# Reshaping a nanobody against a Bacteroidota adenyltransferase

A tryptophan lay among the strands that formed the binding site on this target, nicotinic acid mononucleotide adenyltransferase from Bacteroidota (possibly one domain of it). The binder was a nanobody. Every structure and binding outcome here came from computation, not experiment.

Target: MKTMINLVVVGFLMAFGAQAQSTSVYEKVGDQIKVTRYFENSDQVKEVGFFKDGKSHGQWTEYSASGEIRVEATYVEGKKEGAWFVWSDDRKTLHEVNYQANSIANHREWSLAQENLRVEK

Starting nanobody: QVQLQESGGGLVQAGGSLRLSCAASGRTSSIFIMGWFRQAPGKEREFVAAVSWDGGSTYNADSVKGRFTISRDNAKNTVSLQMNSLKPEDTAVYYCAADFARFSDYGDYQYWGQGTQVTVSS

Predicted structure:
């Protein structure tokens, strides 16, 4: 795994020419590896995230097919950490789960139906 | 909490089909991915398939691609696994699993069912 950056570059070029719809692109960024994954048969990014020492780490984001953020999340050493946000399909509700090393500390929902954020407790 | 209940397991001949179902109850608004895992005797639990609750994205293990189809019914908070062209190697206890969200980790989901036995005879 120590030389994955070279494999990522070669894989991206070959996958782009054959079956780009299943392509994952890996890039070295400092001491981490950034991954970008695309929707099948599309230039639209589906997911962006980072690995550190072979484990999910840092910011992870999932996009809808129309390019809107669906999930915003954080991993630390492969475990869910911090605030995780998921948007409903109609984008009127934002779900938040706060993690501590995969354990759920709390869960909140935010309504945006009236173009105002509200704390729902 | 979330409770998961599997159904549809049983005995089937090789080449046959089964449809597993999993119903979620409790605080289901916090579940955005559901999936299936399986564990054969003496083997580690392995990922089978998953579907995002809100977007319809599906994921399949290579060993079942083309044979198994996962689908969901949000109105009933259920996920189903259509298993076709079954092989003796598919014999296992099948577990329903659910989580808030996941990216590239097929490991420990937050919620698990009790499992349903699938036996494929030659």
């Amino acid at each position: 795994m120590k030389t994955m950056i070279n494999l990522v570059v070669v894989g991206f070029l070959m996958a782009f020419g054959a079956q780009a719809q299943s392509t994952s692109v890996y890039e070295k960024v400092g001491d981490q590896i950034k991954v970008t994954r695309y929707f099948e048969n599309s230039d639209q990014v589906k997911e962006v995230g980072f690995f550190k020492d072979g484990k999910s780490h840092g910011q992870w984001t999932e996009y809808s097919a129309s390019g809107e953020i669906r999930v915003e999340a954080t991993y630390v050493e492969g475990k869910k950490e911090g605030a995780w946000f998921v948007w409903s399909d109609d984008r009127k509700t934002l779900h938040e789960v706060n993690y501590q090393a995969n354990s759920i500390a709390n869960h909140r929902e935010w309504s945006l139906a009236q173009e105002n954020l509200r704390v729902e407790k | 909490q979330v409770q998961l209940q599997e159904s549809g397991g049983g005995l089937v001949q090789a080449g046959g089909s089964l449809r597993l179902s999993c119903a979620a109850s409790g605080r289901t608004s916090s579940i955005f991915i559901m999936g299936w895992f399986r564990q054969a005797p003496g083997k580690e639990r392995e990922f089978v398939a998953a579907v995002s609750w809100d977007g319809g994205s599906t994921y399949n293990a290579d060993s079942v691609k083309g044979r198994f189809t996962i689908s969901r019914d949000n109105a009933k908070n259920t996920v189903s696994l259509q298993m076709n062209s079954l092989k003796p190697e598919d014999t296992a206890v099948y577990y329903c699993a659910a989580d808030f969200a996941r990216f590239s980790d097929y490991g420990d989901y937050q919620y698990w069912g009790q499992g349903t036995q699938v036996t494929v005879s030659s």

That tryptophan was W84, numbered sequentially like every residue in both chains. The binder's CDR3 loop met it through F100, A101 and F103, with F103 also resting on target E47, W60, T61, E62, V71, A73 and Y75. Each mutant carried swaps in the binder and was compared with the working design, the best so far.

## 1. F100R + A101K

Per the model, binding after F100R + A101K fell sharply, and no reliable pose emerged. F100 had covered target W84, V86, H95 and V97, while A101 fitted against V71 and W84. Long cationic side chains probably suited this largely nonpolar patch poorly, especially beside target K80.

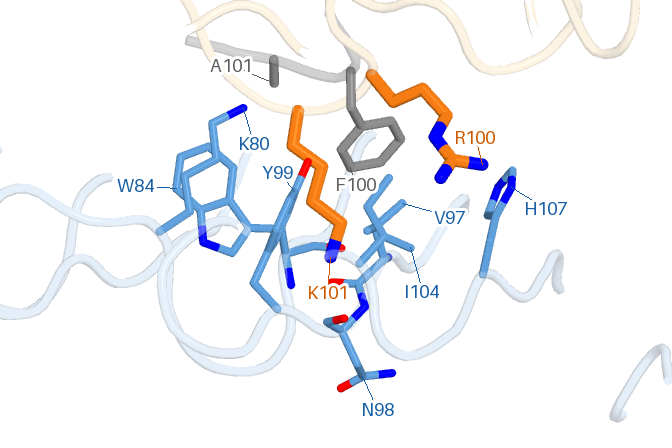
F100R + A101K overlaid on the earlier pose near target K80, W84 and V97, with old side chains gray, new ones orange and target residues blue. Throughout, dashed lines are the polar contacts of just the one model drawn; the text follows the consensus of the predictions, so the two can differ.

## 2. D54E + F103L + Y111M

The D54E + F103L + Y111M mutant lost much of its predicted affinity and could not be placed with confidence. D54 in CDR2 had paired with target R70, and Y111 in CDR3 had only grazed I104. Shrinking the extensively packed F103 was the likeliest cause, though it was not isolated.

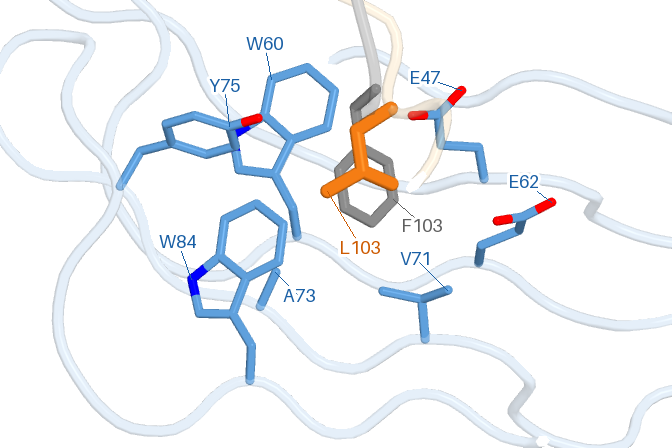
F103L beside target W60, Y75 and W84.

## 3. S52D + S57E

The S52D + S57E mutant was predicted to bind better, and it became the working design. In CDR2, S57 had scarcely reached target K46, whereas the longer, acidic E57 formed a salt bridge with it and touched A20. Position 52 made no lasting contact before or after. The pose also shifted, pairing binder R27 with target E109 and drawing F100 off W84, so the new charge was only one possible contributor.

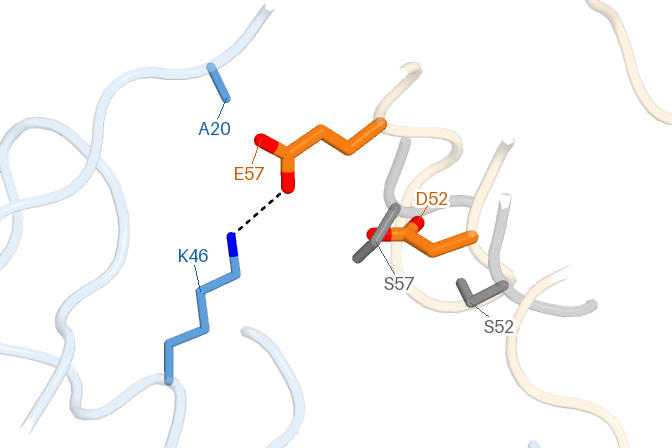
S57E and S52D with target A20 and K46.

## 4. R27S + F100Y + S104G

Modelled engagement of the target by R27S + F100Y + S104G faded a great deal. Serine in CDR1 could not reproduce the hold of R27 on target H107 and E109. Y100 kept V86 and V97 but lost Y99 and I104. These losses apparently outweighed a new backbone hydrogen bond from binder G104 to target E47.

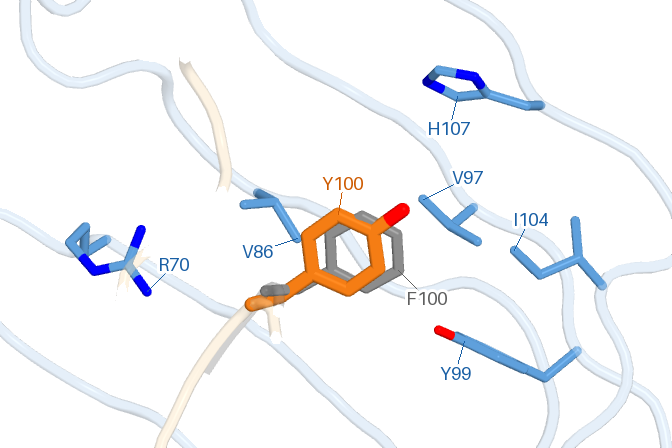
F100Y among target V86, V97, Y99 and I104.

## 5. D54N + Y59D + F100M

Predicted binding of D54N + Y59D + F100M was judged equivalent, and the working design stayed. Neutral N54 gave up the salt bridge to target R70 but reached F39, K46 and Y63. D59 lost a marginal contact with K46. Flexible, nonpolar M100 lay against W84, V86 and V97, so gains and losses may have balanced.

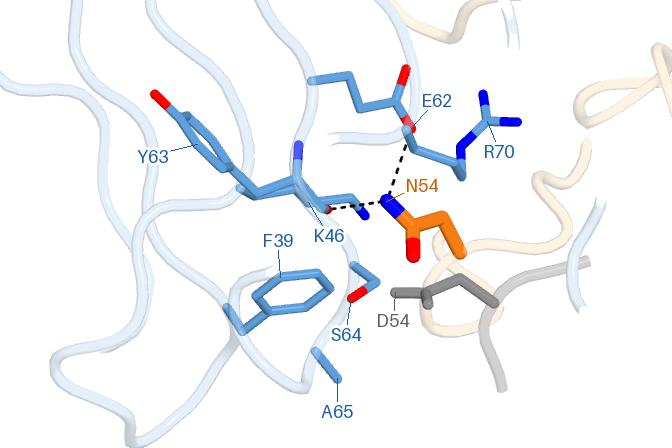
D54N near target F39, K46, Y63 and R70.

## 6. D54E + R102G + F103L

After D54E + R102G + F103L, modelled binding dropped steeply, with no trustworthy pose. R102 in CDR3 had lain against target F39 and K46, formed a salt bridge with E62 and hydrogen-bonded to the Y63 backbone. Glycine removed that side chain just as leucine replaced the neighboring ring. D54E and F103L had also appeared together in mutant 2, so their effects remained entangled.

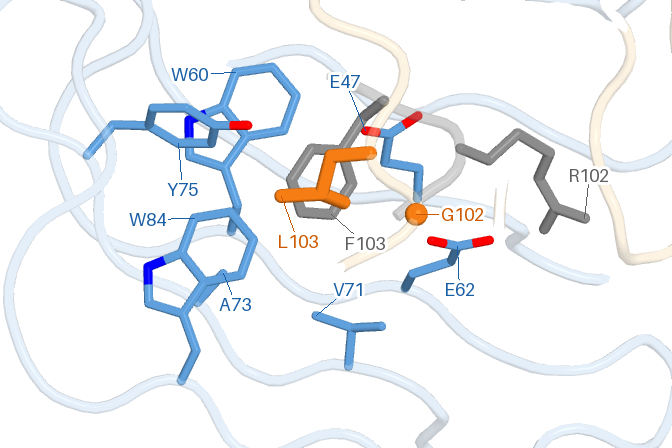
F103L and R102G near target E47, W60, E62 and W84.

## 7. F100L + R102P + S104G

The F100L + R102P + S104G mutant was predicted to lose affinity heavily, and its placement was uncertain. Leucine offered less surface than F100 had spread over target V86, V97, Y99 and I104, and proline could not pair with E62. S104 had only brushed the target. Weakening two contact points together may have been too much.

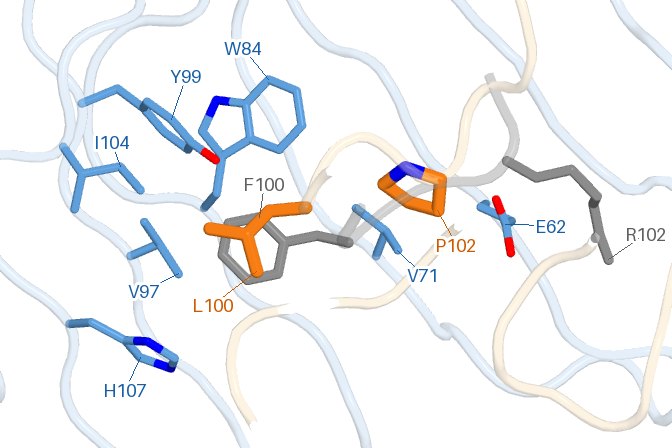
F100L and R102P near target E62, V97 and Y99.

## 8. F100W + R102P

The F100W + R102P mutant was expected to bind far worse. In a shifted pose, W100 kept target V86 and V97 and exchanged Y99 and I104 for H95 and H107. P102 merely skimmed Y75, abandoning the arginine's network around E62, and CDR1 lost hydrogen bonds to H95 and H107. The larger ring found room, but the pair of swaps fared poorly.

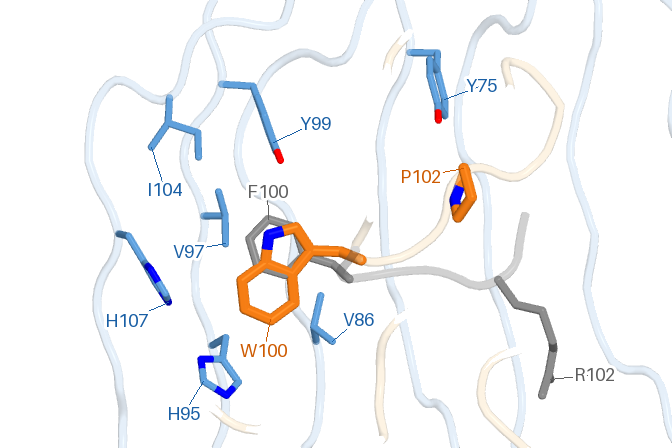
F100W and R102P with target Y75, V86, H95 and H107.

## 9. I31D + R102P

With I31D + R102P, computed engagement weakened greatly, and no dependable pose was found. I31 in CDR1 had made no stable contact, so the clearer loss was the arginine's grip on target F39, K46, E62 and Y63.

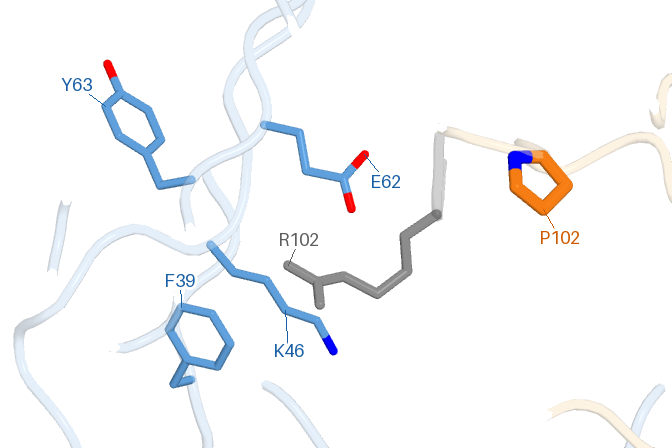
R102P overlaid on the earlier pose beside target F39, K46, E62 and Y63.

## 10. S30T + F100M + R102K

The S30T + F100M + R102K mutant was judged far worse in predicted binding. The pose moved, and binder position 30 slid from target H95 to H107. M100 packed as it had in mutant 5, which cast more suspicion on the other swaps. K102 kept the positive charge near target K46, a likely repulsion, without the arginine's salt bridge to E62.

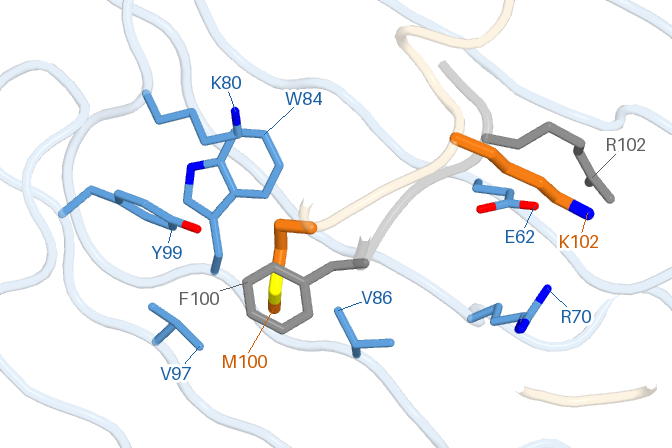
R102K and F100M near target E62, W84, V86 and V97.

## 11. R102I + F103Y

Per the model, R102I + F103Y sent binding far downward and left the pose unresolved. Isoleucine could not form a salt bridge with target E62. Tyrosine kept the ring but added a hydroxyl, which may have fitted poorly among W60, V71, A73 and W84. Either swap could have been responsible.

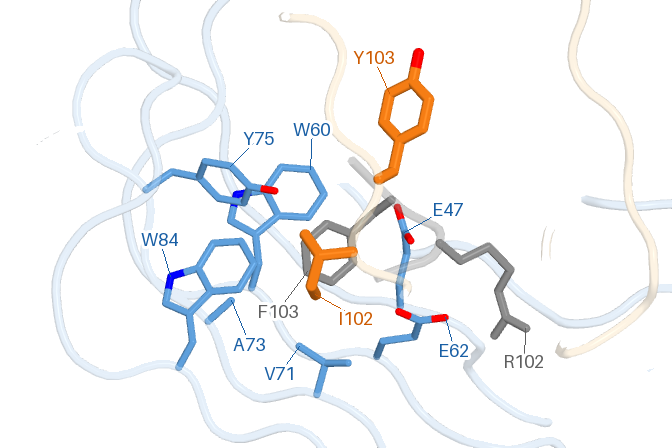
F103Y and R102I beside target W60, E62, A73 and W84.

## 12. F32L + Y106N + D108I

The F32L + Y106N + D108I mutant kept its predicted affinity and was not carried forward. L32 in CDR1 touched target E62 and R70 as phenylalanine had. In CDR3, N106 made hydrogen bonds to target S56 and G78, where tyrosine had held nothing consistently. I108 traded a backbone hydrogen bond to K80 for packing against K80 and N102. New contacts did not guarantee a gain.

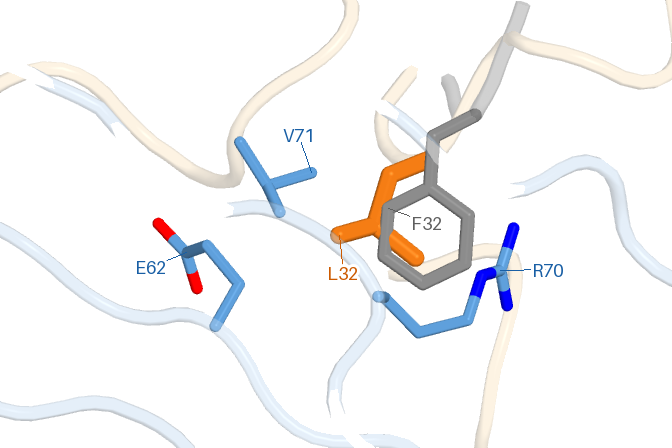
F32L beside target E62, R70 and V71.

## 13. R102P + Y106L

The R102P + Y106L mutant was predicted to bind much more weakly, and no convincing pose emerged. Binder Y106 had no regular partner, which again suggested that this working design relied on R102 and its contacts around target E62.

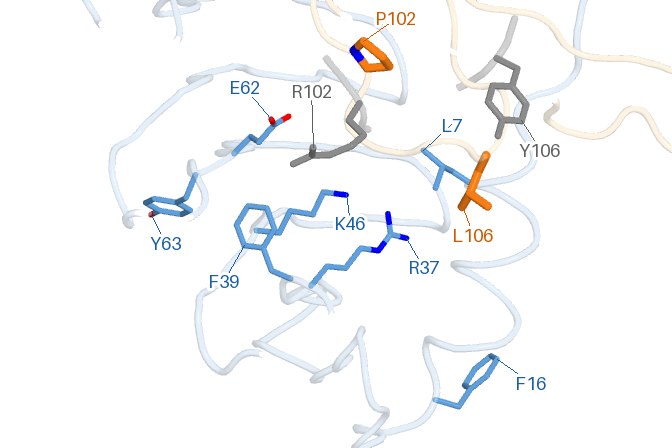
R102P and Y106L with target F39, K46, E62 and Y63.

## 14. I31D + I33T + F100W

Modelled engagement by I31D + I33T + F100W intensified, and this mutant became the working design. Unlike the idle isoleucine, D31 hydrogen-bonded to target H95 and, through its backbone, to R70. Position 33 remained unengaged. As the pose shifted, W100 spread its broad ring over V86, H95, V97 and H107, and binder W53 settled against R70. I31D and F100W had each fared badly alongside R102P, whereas here the arginine was retained.

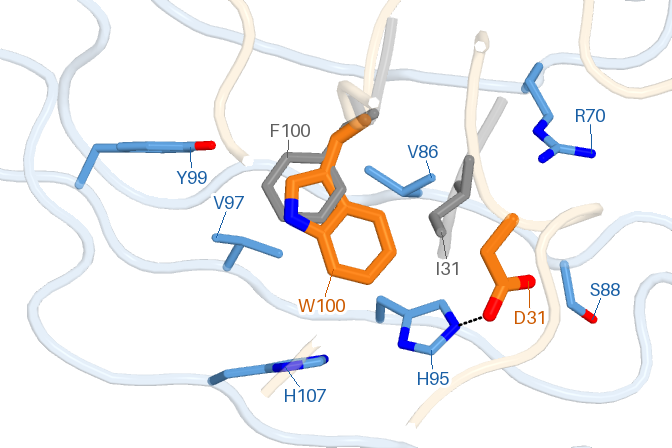
F100W and I31D with target R70, V86, H95 and H107.

## 15. D31I + E57S + W100L

Predicted binding of D31I + E57S + W100L was judged far worse, with no credible pose. Isoleucine could not offer the aspartate's side-chain hydrogen bonding near target H95, serine could not form a salt bridge with K46, and leucine covered less than tryptophan. The result supported these positions as a group without ranking them.

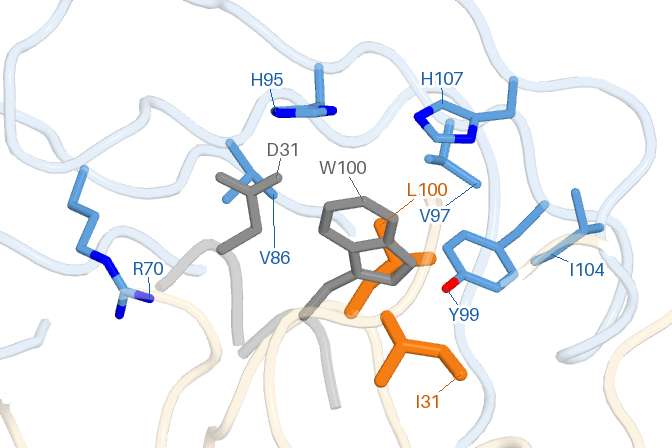
W100L and D31I near target R70, V86, H95 and H107.

## 16. R102P + S104G

After R102P + S104G, modelled binding moved upward, giving a new working design. P102 surrendered the arginine's contacts and only brushed target Y75, while G104 lost the serine's faint touch on Y75 and K80. The gains lay elsewhere in a shifted pose: binder D52 and Y59 engaged target K46, and the A101 backbone bonded to K80.

Rigid proline and flexible glycine may have reshaped CDR3 favorably. Yet both were present in mutant 7, so any benefit seemed to depend on the surrounding residues, now including D31, T33 and W100.

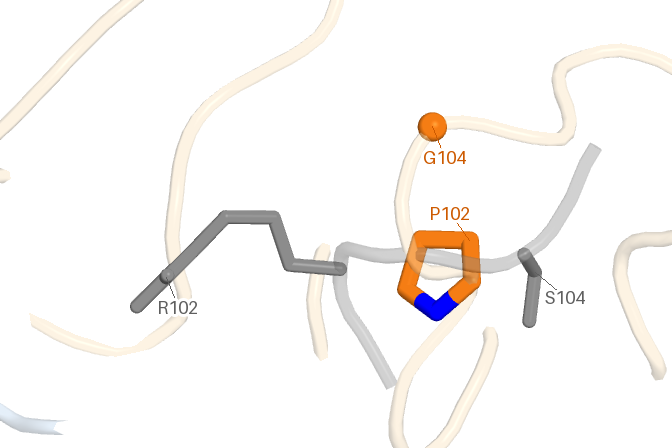
R102P and S104G, with the old binder overlaid on the new pose and no target residue near enough to draw.

## 17. F103N + Y111G

The F103N + Y111G mutant suffered a large predicted loss of affinity and had no reliable pose. Y111 had hardly met target I104, but F103 had filled the surface around W60, V71, A73, Y75 and W84. Small, polar asparagine probably could not replace that ring.

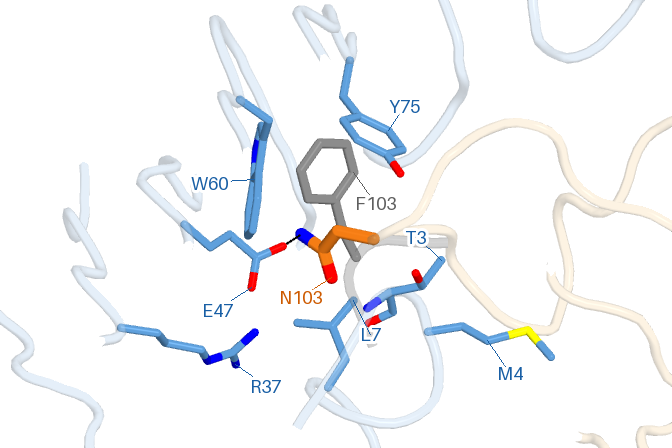
F103N with target R37, E47, W60 and Y75.

## What the target favored

Mutant 16 was the best design overall, with a confidently modelled interface and predicted binding far above the start. It carried I31D, I33T, S52D, S57E, F100W, R102P and S104G.

Final nanobody: QVQLQESGGGLVQAGGSLRLSCAASGRTSSDFTMGWFRQAPGKEREFVAAVDWDGGETYNADSVKGRFTISRDNAKNTVSLQMNSLKPEDTAVYYCAADWAPFGDYGDYQYWGQGTQVTVSS

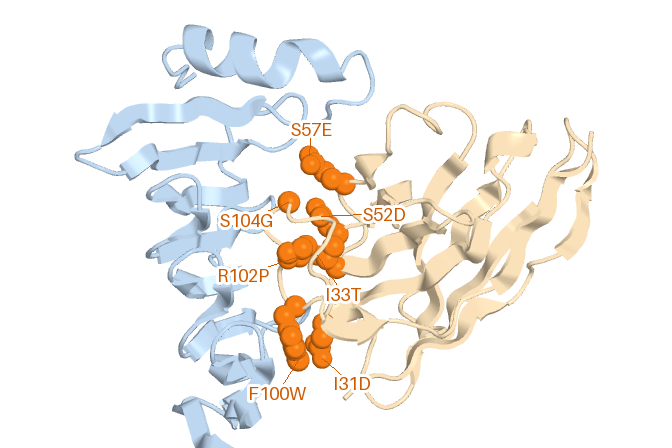
The whole final complex, with the target pale blue, the binder pale orange and side chains differing from the start as orange spheres.

The predictions favored a nonpolar CDR3 core: phenylalanine at 103 against target W60, Y75 and W84, small alanine at 101, and a large hydrophobic residue at 100, with tryptophan over V86, H95, V97 and H107 in the best design. Around it they favored complementary polar groups: binder D52, E57 and Y59 at target K46, D99 at K80, R27 at H107 and E109, and D31 at H95.

They argued against cationic residues at 100 and 101, leucine at 100 and any tested replacement of F103, although none of these was tried alone. Position 102 depended on context. Replacing its arginine accompanied large predicted losses except when proline was combined with D31, T33, W100 and G104, so those residues were best kept as a set.